The target was a STAS/SEC14 domain-containing protein from Hymenobacteraceae.

Target sequence: MKTEIKNAFGKVIFTAEYDAANRLVYNEWFGYQTREGIITAANAGLEVIARHRCPLLLNDNTAVLGPWDHAVDWIAQDWTPRAIAAGLTHFAHIVSPESFAALSAEAMASGIASSFQMRIFGNVPAARAWLRAAR

Starting nanobody binder, numbered sequentially along the chain: QVQLQESGGGLVQPGGSLRLSCAASGFTVNDYLMSWVRQAPGKGLEVVSDIKKGSDDTYYADSVRGRFTISRDNAKNTLYLQMNSLKPEDTAVYYCAKVSEDSDGEIEFYRGPGTQVTVSS

Co-folded model of the target and the binder:
Amino acid sequence: MKTEIKNAFGKVIFTAEYDAANRLVYNEWFGYQTREGIITAANAGLEVIARHRCPLLLNDNTAVLGPWDHAVDWIAQDWTPRAIAAGLTHFAHIVSPESFAALSAEAMASGIASSFQMRIFGNVPAARAWLRAAR
Amino acid sequence: QVQLQESGGGLVQPGGSLRLSCAASGFTVNDYLMSWVRQAPGKGLEVVSDIKKGSDDTYYADSVRGRFTISRDNAKNTLYLQMNSLKPEDTAVYYCAKVSEDSDGEIEFYRGPGTQVTVSS
Repeated sequence: MKTEIKNAFGKVIFTAEYDAANRLVYNEWFGYQTREGIITAANAGLEVIARHRCPLLLNDNTAVLGPWDHAVDWIAQDWTPRAIAAGLTHFAHIVSPESFAALSAEAMASGIASSFQMRIFGNVPAARAWLRAAR
Repeated sequence: QVQLQESGGGLVQPGGSLRLSCAASGFTVNDYLMSWVRQAPGKGLEVVSDIKKGSDDTYYADSVRGRFTISRDNAKNTLYLQMNSLKPEDTAVYYCAKVSEDSDGEIEFYRGPGTQVTVSS
């Protein structure tokens, strides 16, 4: 079952799905991301993580259009502690190295680097390989 | 190998201007997404401006749009940030950053030691 979050205009901004075969949650984000949209969607994704006590997150930002580092403080201070309590240990983030969103990922990693393992990849296969090794 | 060196920071009054420079070596600036990021005292990293590889396509944070201009001089292999109408909230260490992907698909972020900008009345 896939969790889906839409913006006020009815466009999908986020999906989350538990991949039982690989014991990971797969998040996919789309378009421009507001602070309020990030909070809503990240909390919905956390519910999936908590439901399955899932240790591995694959967070795909390939379709994200602009920076989102304006939400990094909330992610580091509110979301991350709750995700760790729910059992998350590895966070694989995917972003194109040519995307304006790439430096937002670095800002996030810098803000949460000591909390659990987060790594940033340019493609899904590389991220999946890292998470597979973590099992 | 990859080196980035920021310069041009300093103390300036509100409303003033500064031009930051980032001299790059070990790679060609035009071949990568290049960025100015900043860190104010006690705060996390904030993306200020980006310029895409091989083009004039740029991004500016809302807090600096209309006041700051990113540019690149390929002959000097140097990235610039022109900062006008400076405000106290622009006070930060400014870093020049390069984004690349290694052979294992992991994203690498390189930045220099930074240059301090202080906007004080």

All structures and binding effects described here, however plausible, were predicted rather than measured.

The first trial made two replacements in the binder's CDR3, p.Asp104Arg + p.Gly105Thr. Asp104 had grazed target Ala126, and Gly105 had formed a backbone-to-backbone hydrogen bond with target Gly122. The pair was predicted to destabilize the complex greatly, so the starting design remained the parent sequence. The variant could not be placed reliably on the target, leaving no contacts to explain the loss.

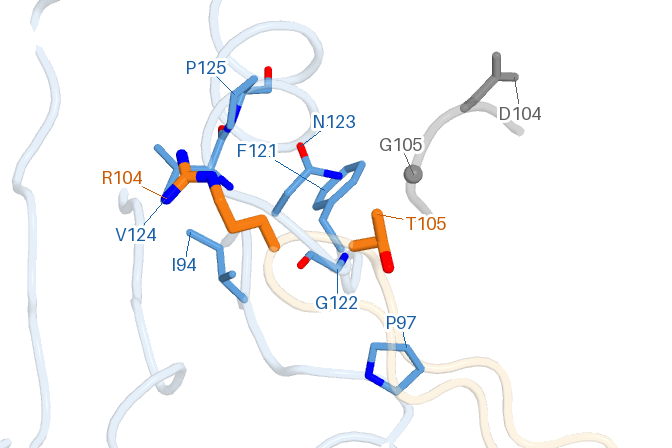
Replacements p.Asp104Arg + p.Gly105Thr overlaid on the parent's pose, with old side chains gray, new ones orange and target residues, including Gly122 and Asn123, blue. In every panel, a dashed line is a polar contact in that particular model; the text counts only contacts that most of the models share.

In trial 2, p.Asp57Arg + p.Gly105Gln changed the same glycine and a CDR2 aspartate that lay against target Phe100. This was computed to be highly unfavorable. Gln105 kept the backbone bond and hydrogen-bonded to target Asn123, which binder Glu101 released, while binder Lys52 gained a bond to the backbone of target Glu98. Arg57 hardly reached Phe100, so lost packing may have contributed.

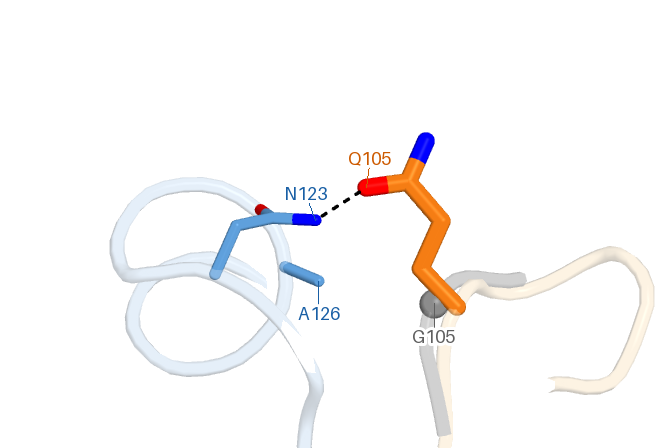
Replacement p.Gly105Gln beside target Asn123 and Ala126.

Trial 3 combined p.Gly105Glu + p.Phe109Trp. In CDR3, Phe109 had nestled among target Ile120 and the helix residues Ala102, Leu103 and Glu106. The replacements were predicted to diminish binding sharply, and no dependable pose emerged. Tryptophan may have been too bulky, though its effect could not be separated from the glutamate's.

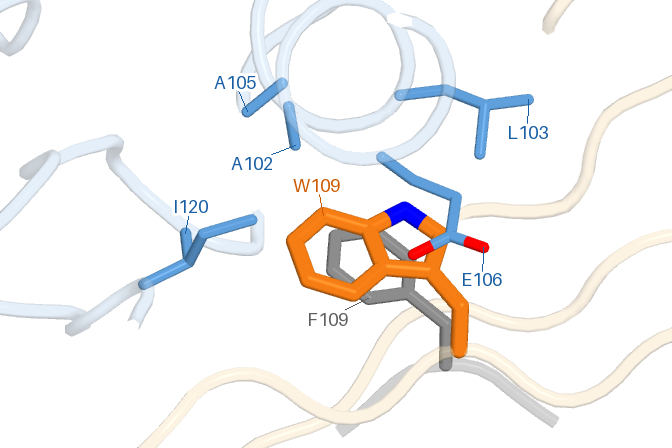
Replacement p.Phe109Trp among target Ala102, Leu103, Glu106 and Ile120.

Trial 4 introduced p.Leu33Asn + p.Ser100Met + p.Gly105Met. Besides the glycine, it altered CDR1's Leu33, which rested on target Glu98 and Phe100, and CDR3's Ser100, which brushed target Pro97. The set was computed to be very unfavorable. The binder's placement became uncertain, and no single replacement could be blamed.

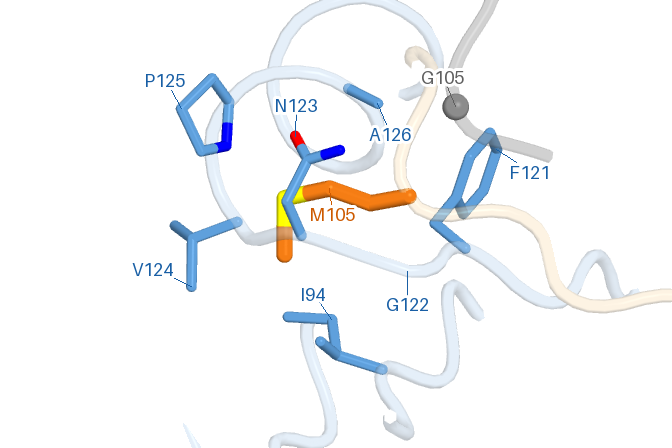
Replacement p.Gly105Met overlaid on the parent's pose near target Phe121, Gly122 and Asn123.

Trial 5 tested p.Asp104Ser alone, at the residue that skimmed target Ala126. It was predicted to leave binding essentially unchanged and was not kept. Serine made the same glancing contact, suggesting that the negative charge mattered little here.

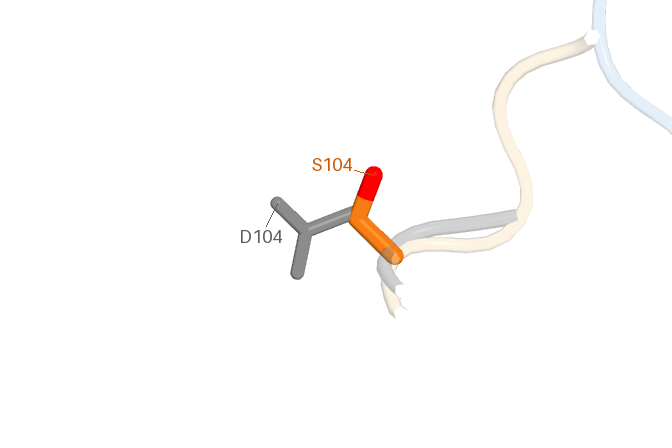
Replacement p.Asp104Ser, with no target residue near enough to draw.

In trial 6, p.Ile107Phe replaced a CDR3 residue that contacted target Pro97, Ile120, Phe121 and Gly122 and shared a backbone hydrogen bond with Ile120. This one change was predicted to destabilize the complex severely. No reliable pose remained, perhaps because a rigid aromatic ring could not fit where isoleucine had let the backbones meet.

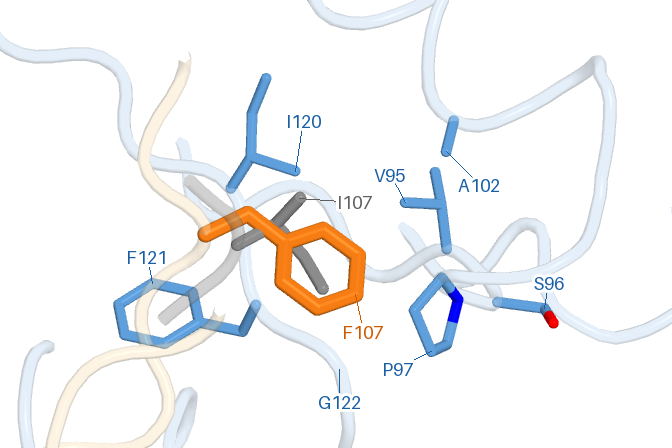
Replacement p.Ile107Phe among target Pro97, Ile120, Phe121 and Gly122.

Trial 7 made p.Glu106Ile + p.Phe109Ser. The binder's Glu106 had formed a salt bridge with target Arg119 and touched Phe121, while its Phe109 had leaned on the target helix and Ile120. The outcome was computed to be strongly unfavorable, with no well-defined complex. Losing the charge pair, the aromatic packing or both could have been responsible.

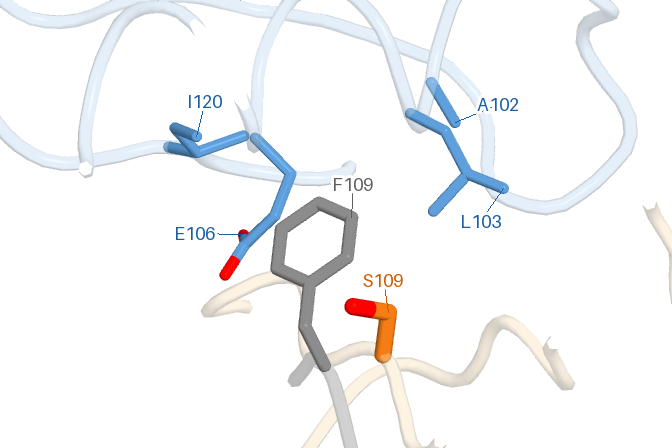
Replacement p.Phe109Ser facing target Ala102, Leu103, Glu106 and Ile120.

Trial 8 applied p.Gly105His to the glycine bonded to target Gly122. It was predicted to boost binding, and the variant became the parent sequence. His105 preserved the backbone bond and both packed against and hydrogen-bonded to target Asn123, apparently outweighing the loss of binder Glu101's bond to that residue. Glycine was therefore not essential, although every earlier combination replacing it had fared badly.

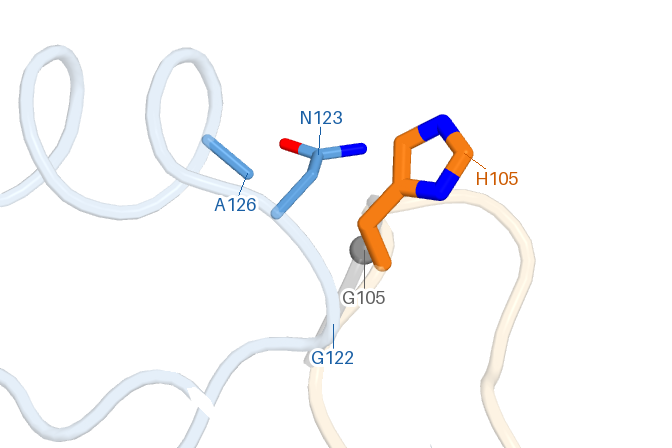
Replacement p.Gly105His beside target Gly122, Asn123 and Ala126.

Trial 9 brought together p.Lys53Arg + p.Asp57Val + p.His105Thr. In CDR2, Lys53 had formed a salt bridge with target Glu98 and Asp57 had touched target Phe100, while CDR3's His105 had engaged target Gly122 and Asn123. The trio was predicted to diminish binding greatly and gave no trustworthy pose. Giving up the histidine plausibly accounted for part of the drop.

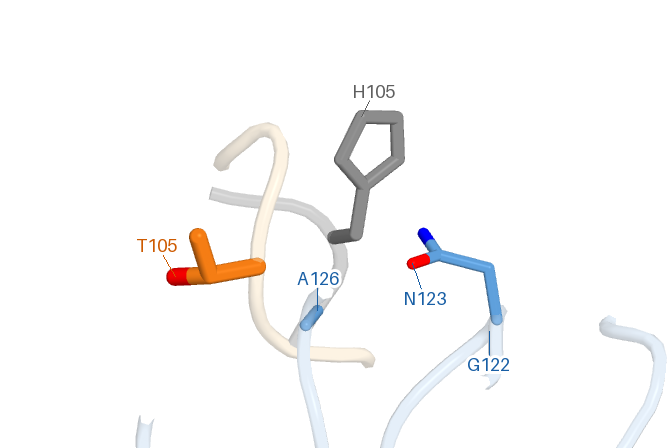
Replacement p.His105Thr beside target Gly122, Asn123 and Ala126.

In trial 10, p.Asp50Ile + p.Ile107His + p.Phe109Arg altered a CDR2 contact with target Phe100 and the two hydrophobic residues around target Ile120. Together they were computed to be highly unfavorable. The binding geometry was unresolved, but polar or charged side chains at 107 and 109 probably suited this largely nonpolar patch poorly.

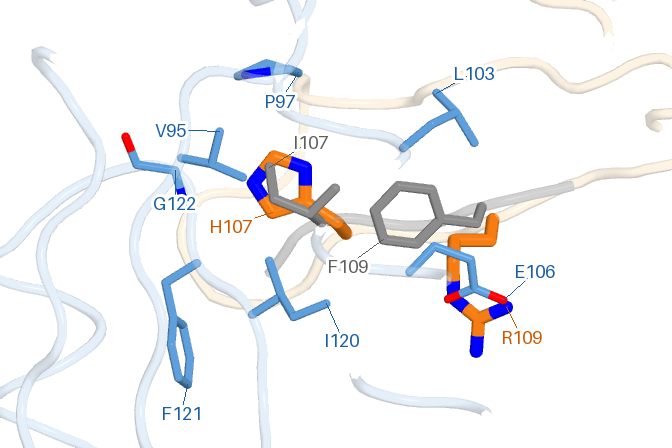
Replacements p.Ile107His + p.Phe109Arg overlaid on the parent's pose near target Pro97, Leu103 and Ile120.

Trial 11 comprised p.Asp57Arg + p.Ser100His + p.Glu101Met. Asp57 had lain against target Phe100, Ser100 had grazed target Pro97, and Glu101 had packed against that proline. The combination was predicted to destabilize the complex substantially. Met101 touched target Pro97 and Gly122, and binder Lys52 bonded to the backbone of target Glu98, but His100 made no lasting contact and Arg57 only skimmed Phe100. As in trial 2, Arg57 was a suspect, though it was not tested alone.

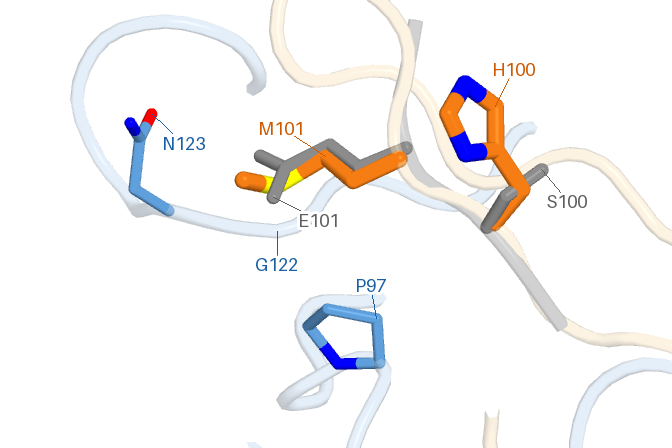
Replacements p.Ser100His + p.Glu101Met near target Pro97, Gly122 and Asn123.

With p.Tyr59Phe, trial 12 removed the hydroxyl from a CDR2 ring lying against target Pro67 and Phe100. The effect was computed to be roughly neutral, and the parent sequence stayed. Phenylalanine retained both contacts, implying that the ring did the work.

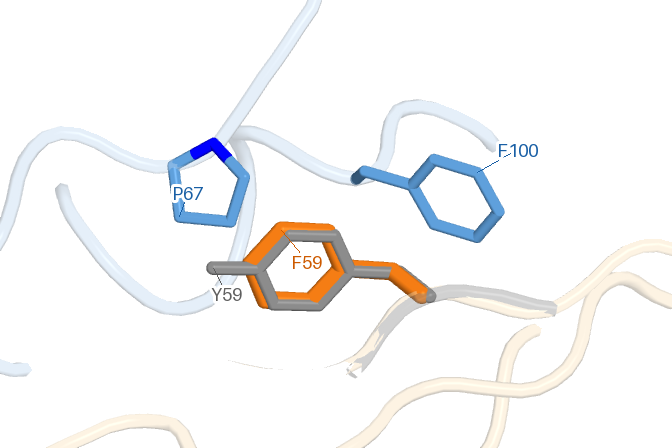
Replacement p.Tyr59Phe against target Pro67 and Phe100.

Trial 13 made p.Leu33Glu, where the parent's leucine covered target Glu98, Ser99 and Phe100. The replacement was predicted to diminish binding steeply, and no convincing pose was found. It likely sacrificed nonpolar packing while putting a negative charge near that of Glu98.

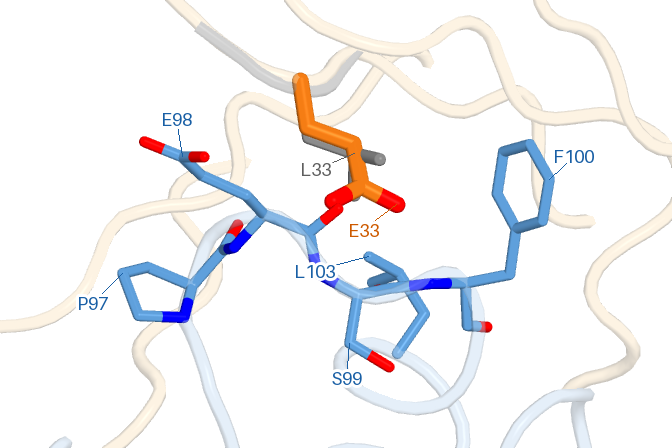
Replacement p.Leu33Glu overlaid on the parent's pose near target Glu98, Ser99 and Phe100.

Trial 14 changed CDR2 with p.Lys52Arg + p.Gly54Arg. Lys52 had rested on target Phe100, whereas Gly54 had lacked a consistent partner. The pair was predicted to stabilize the complex and was carried forward. Arg52 kept the packing and added a hydrogen bond to the backbone of target Glu98, while Arg54 made no stable contact. That bond, or extra positive charge near the acidic Glu98, may have helped.

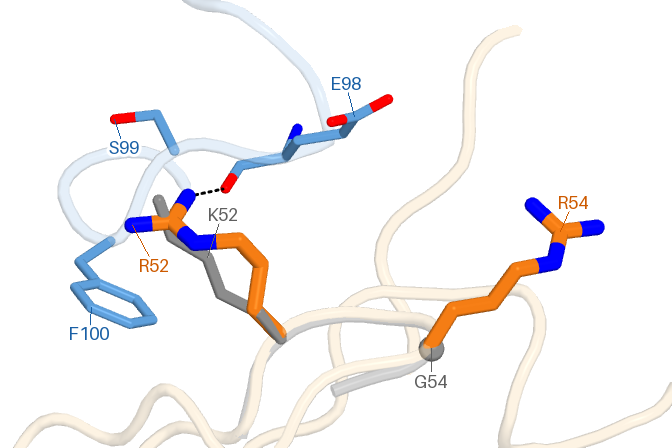
Replacements p.Lys52Arg + p.Gly54Arg with target Glu98, Ser99 and Phe100.

Trial 15 stayed in CDR2 with p.Asp50Ser + p.Ser55Arg + p.Tyr59Phe. Asp50 had touched target Phe100, Tyr59 had touched target Pro67 and Phe100, and Ser55 had made no persistent contact. The set was computed to be favorable and entered the parent sequence. Ser50 and Phe59 kept those contacts, and Arg55 remained unengaged. Binder Ala97 gained packing against target Leu103 as binder Ser35, Val37 and Val47 lost theirs. Because p.Tyr59Phe had been neutral alone, the benefit more likely came from removing a charge beside Phe100, adding Arg55, or both.

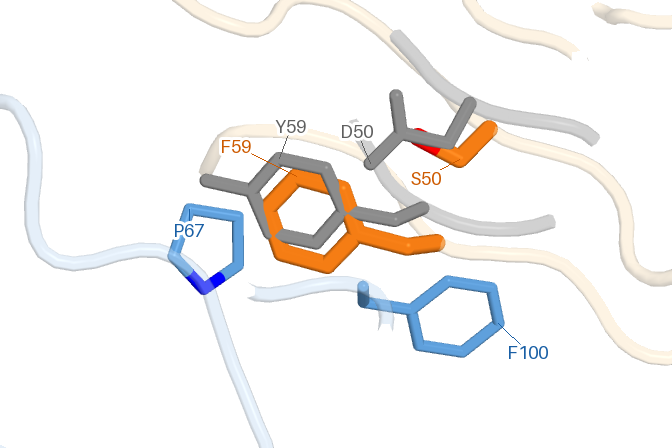
Replacements p.Asp50Ser + p.Tyr59Phe beside target Pro67 and Phe100.

In trial 16, p.Ser35Tyr + p.Phe59Met replaced a CDR1 serine that just reached target Leu103 and the ring against target Pro67 and Phe100. The pair was predicted to destabilize the complex greatly and was dropped. Met59 kept both contacts, and Tyr35 packed against Leu103 and hydrogen-bonded to the backbone of target Ser99, Phe100, Ala102 and Leu103. Binder Val37 and Val47 regained Leu103, but binder Ala97 lost it, and binder Val99 lost both Ala102 and Leu103. Despite its new bonds, the tyrosine may have wedged part of CDR3 off the helix.

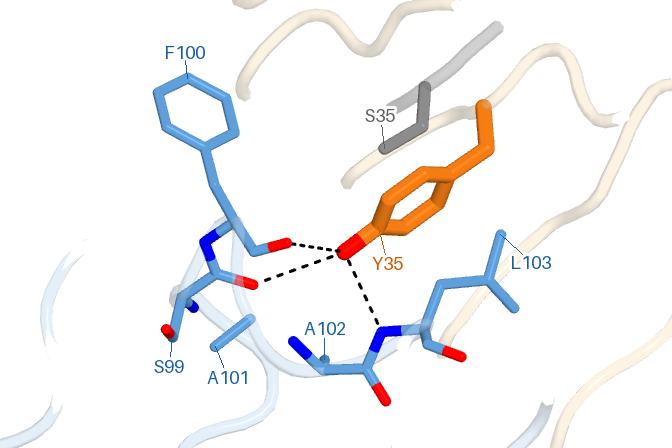
Replacement p.Ser35Tyr beside target Ser99, Phe100, Ala102 and Leu103.

The best design came from trial 15 and carried p.Asp50Ser + p.Lys52Arg + p.Gly54Arg + p.Ser55Arg + p.Tyr59Phe + p.Gly105His. It was computed to be far more favorable than the start, with a confidently modelled interface.

Final sequence: QVQLQESGGGLVQPGGSLRLSCAASGFTVNDYLMSWVRQAPGKGLEVVSSIRKRRDDTFYADSVRGRFTISRDNAKNTLYLQMNSLKPEDTAVYYCAKVSEDSDHEIEFYRGPGTQVTVSS

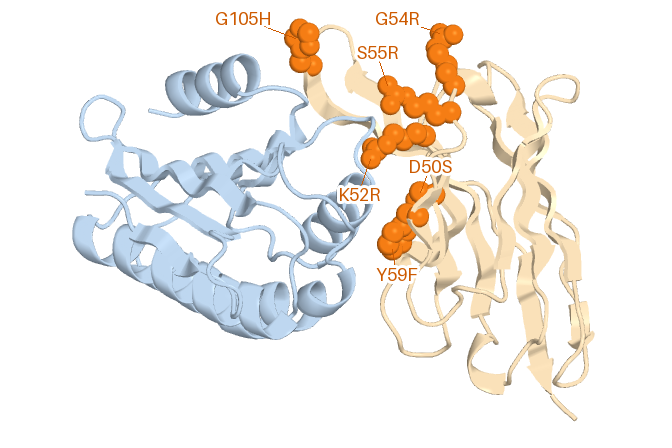
The whole final complex, with the target pale blue, the binder pale orange and side chains differing from the start as orange spheres.

Overall, the predictions favored a binder that engaged two neighboring regions. At the first, CDR3 set hydrophobic Val99, Ile107 and Phe109 against the surface formed by target Pro97, Ala102, Leu103 and Ile120, and bonded its backbone to target Ile120 and Gly122. Polar contacts accompanied these: binder His105 met target Asn123, binder Glu106 paired with target Arg119, and the binder's framework Arg111 paired with target Glu106.

At the second, the target loop from Glu98 to Phe100, the predictions favored a binder with nonpolar Leu33, small uncharged Ser50, an aromatic ring at 59 and a basic CDR2, in which Arg52 reached the backbone of Glu98 and Lys53 its carboxylate. They disfavored glutamate at binder position 33 and phenylalanine at 107. With less certainty, because these came only in combinations, they also argued against arginine at 57, tyrosine at 35 and replacing Phe109.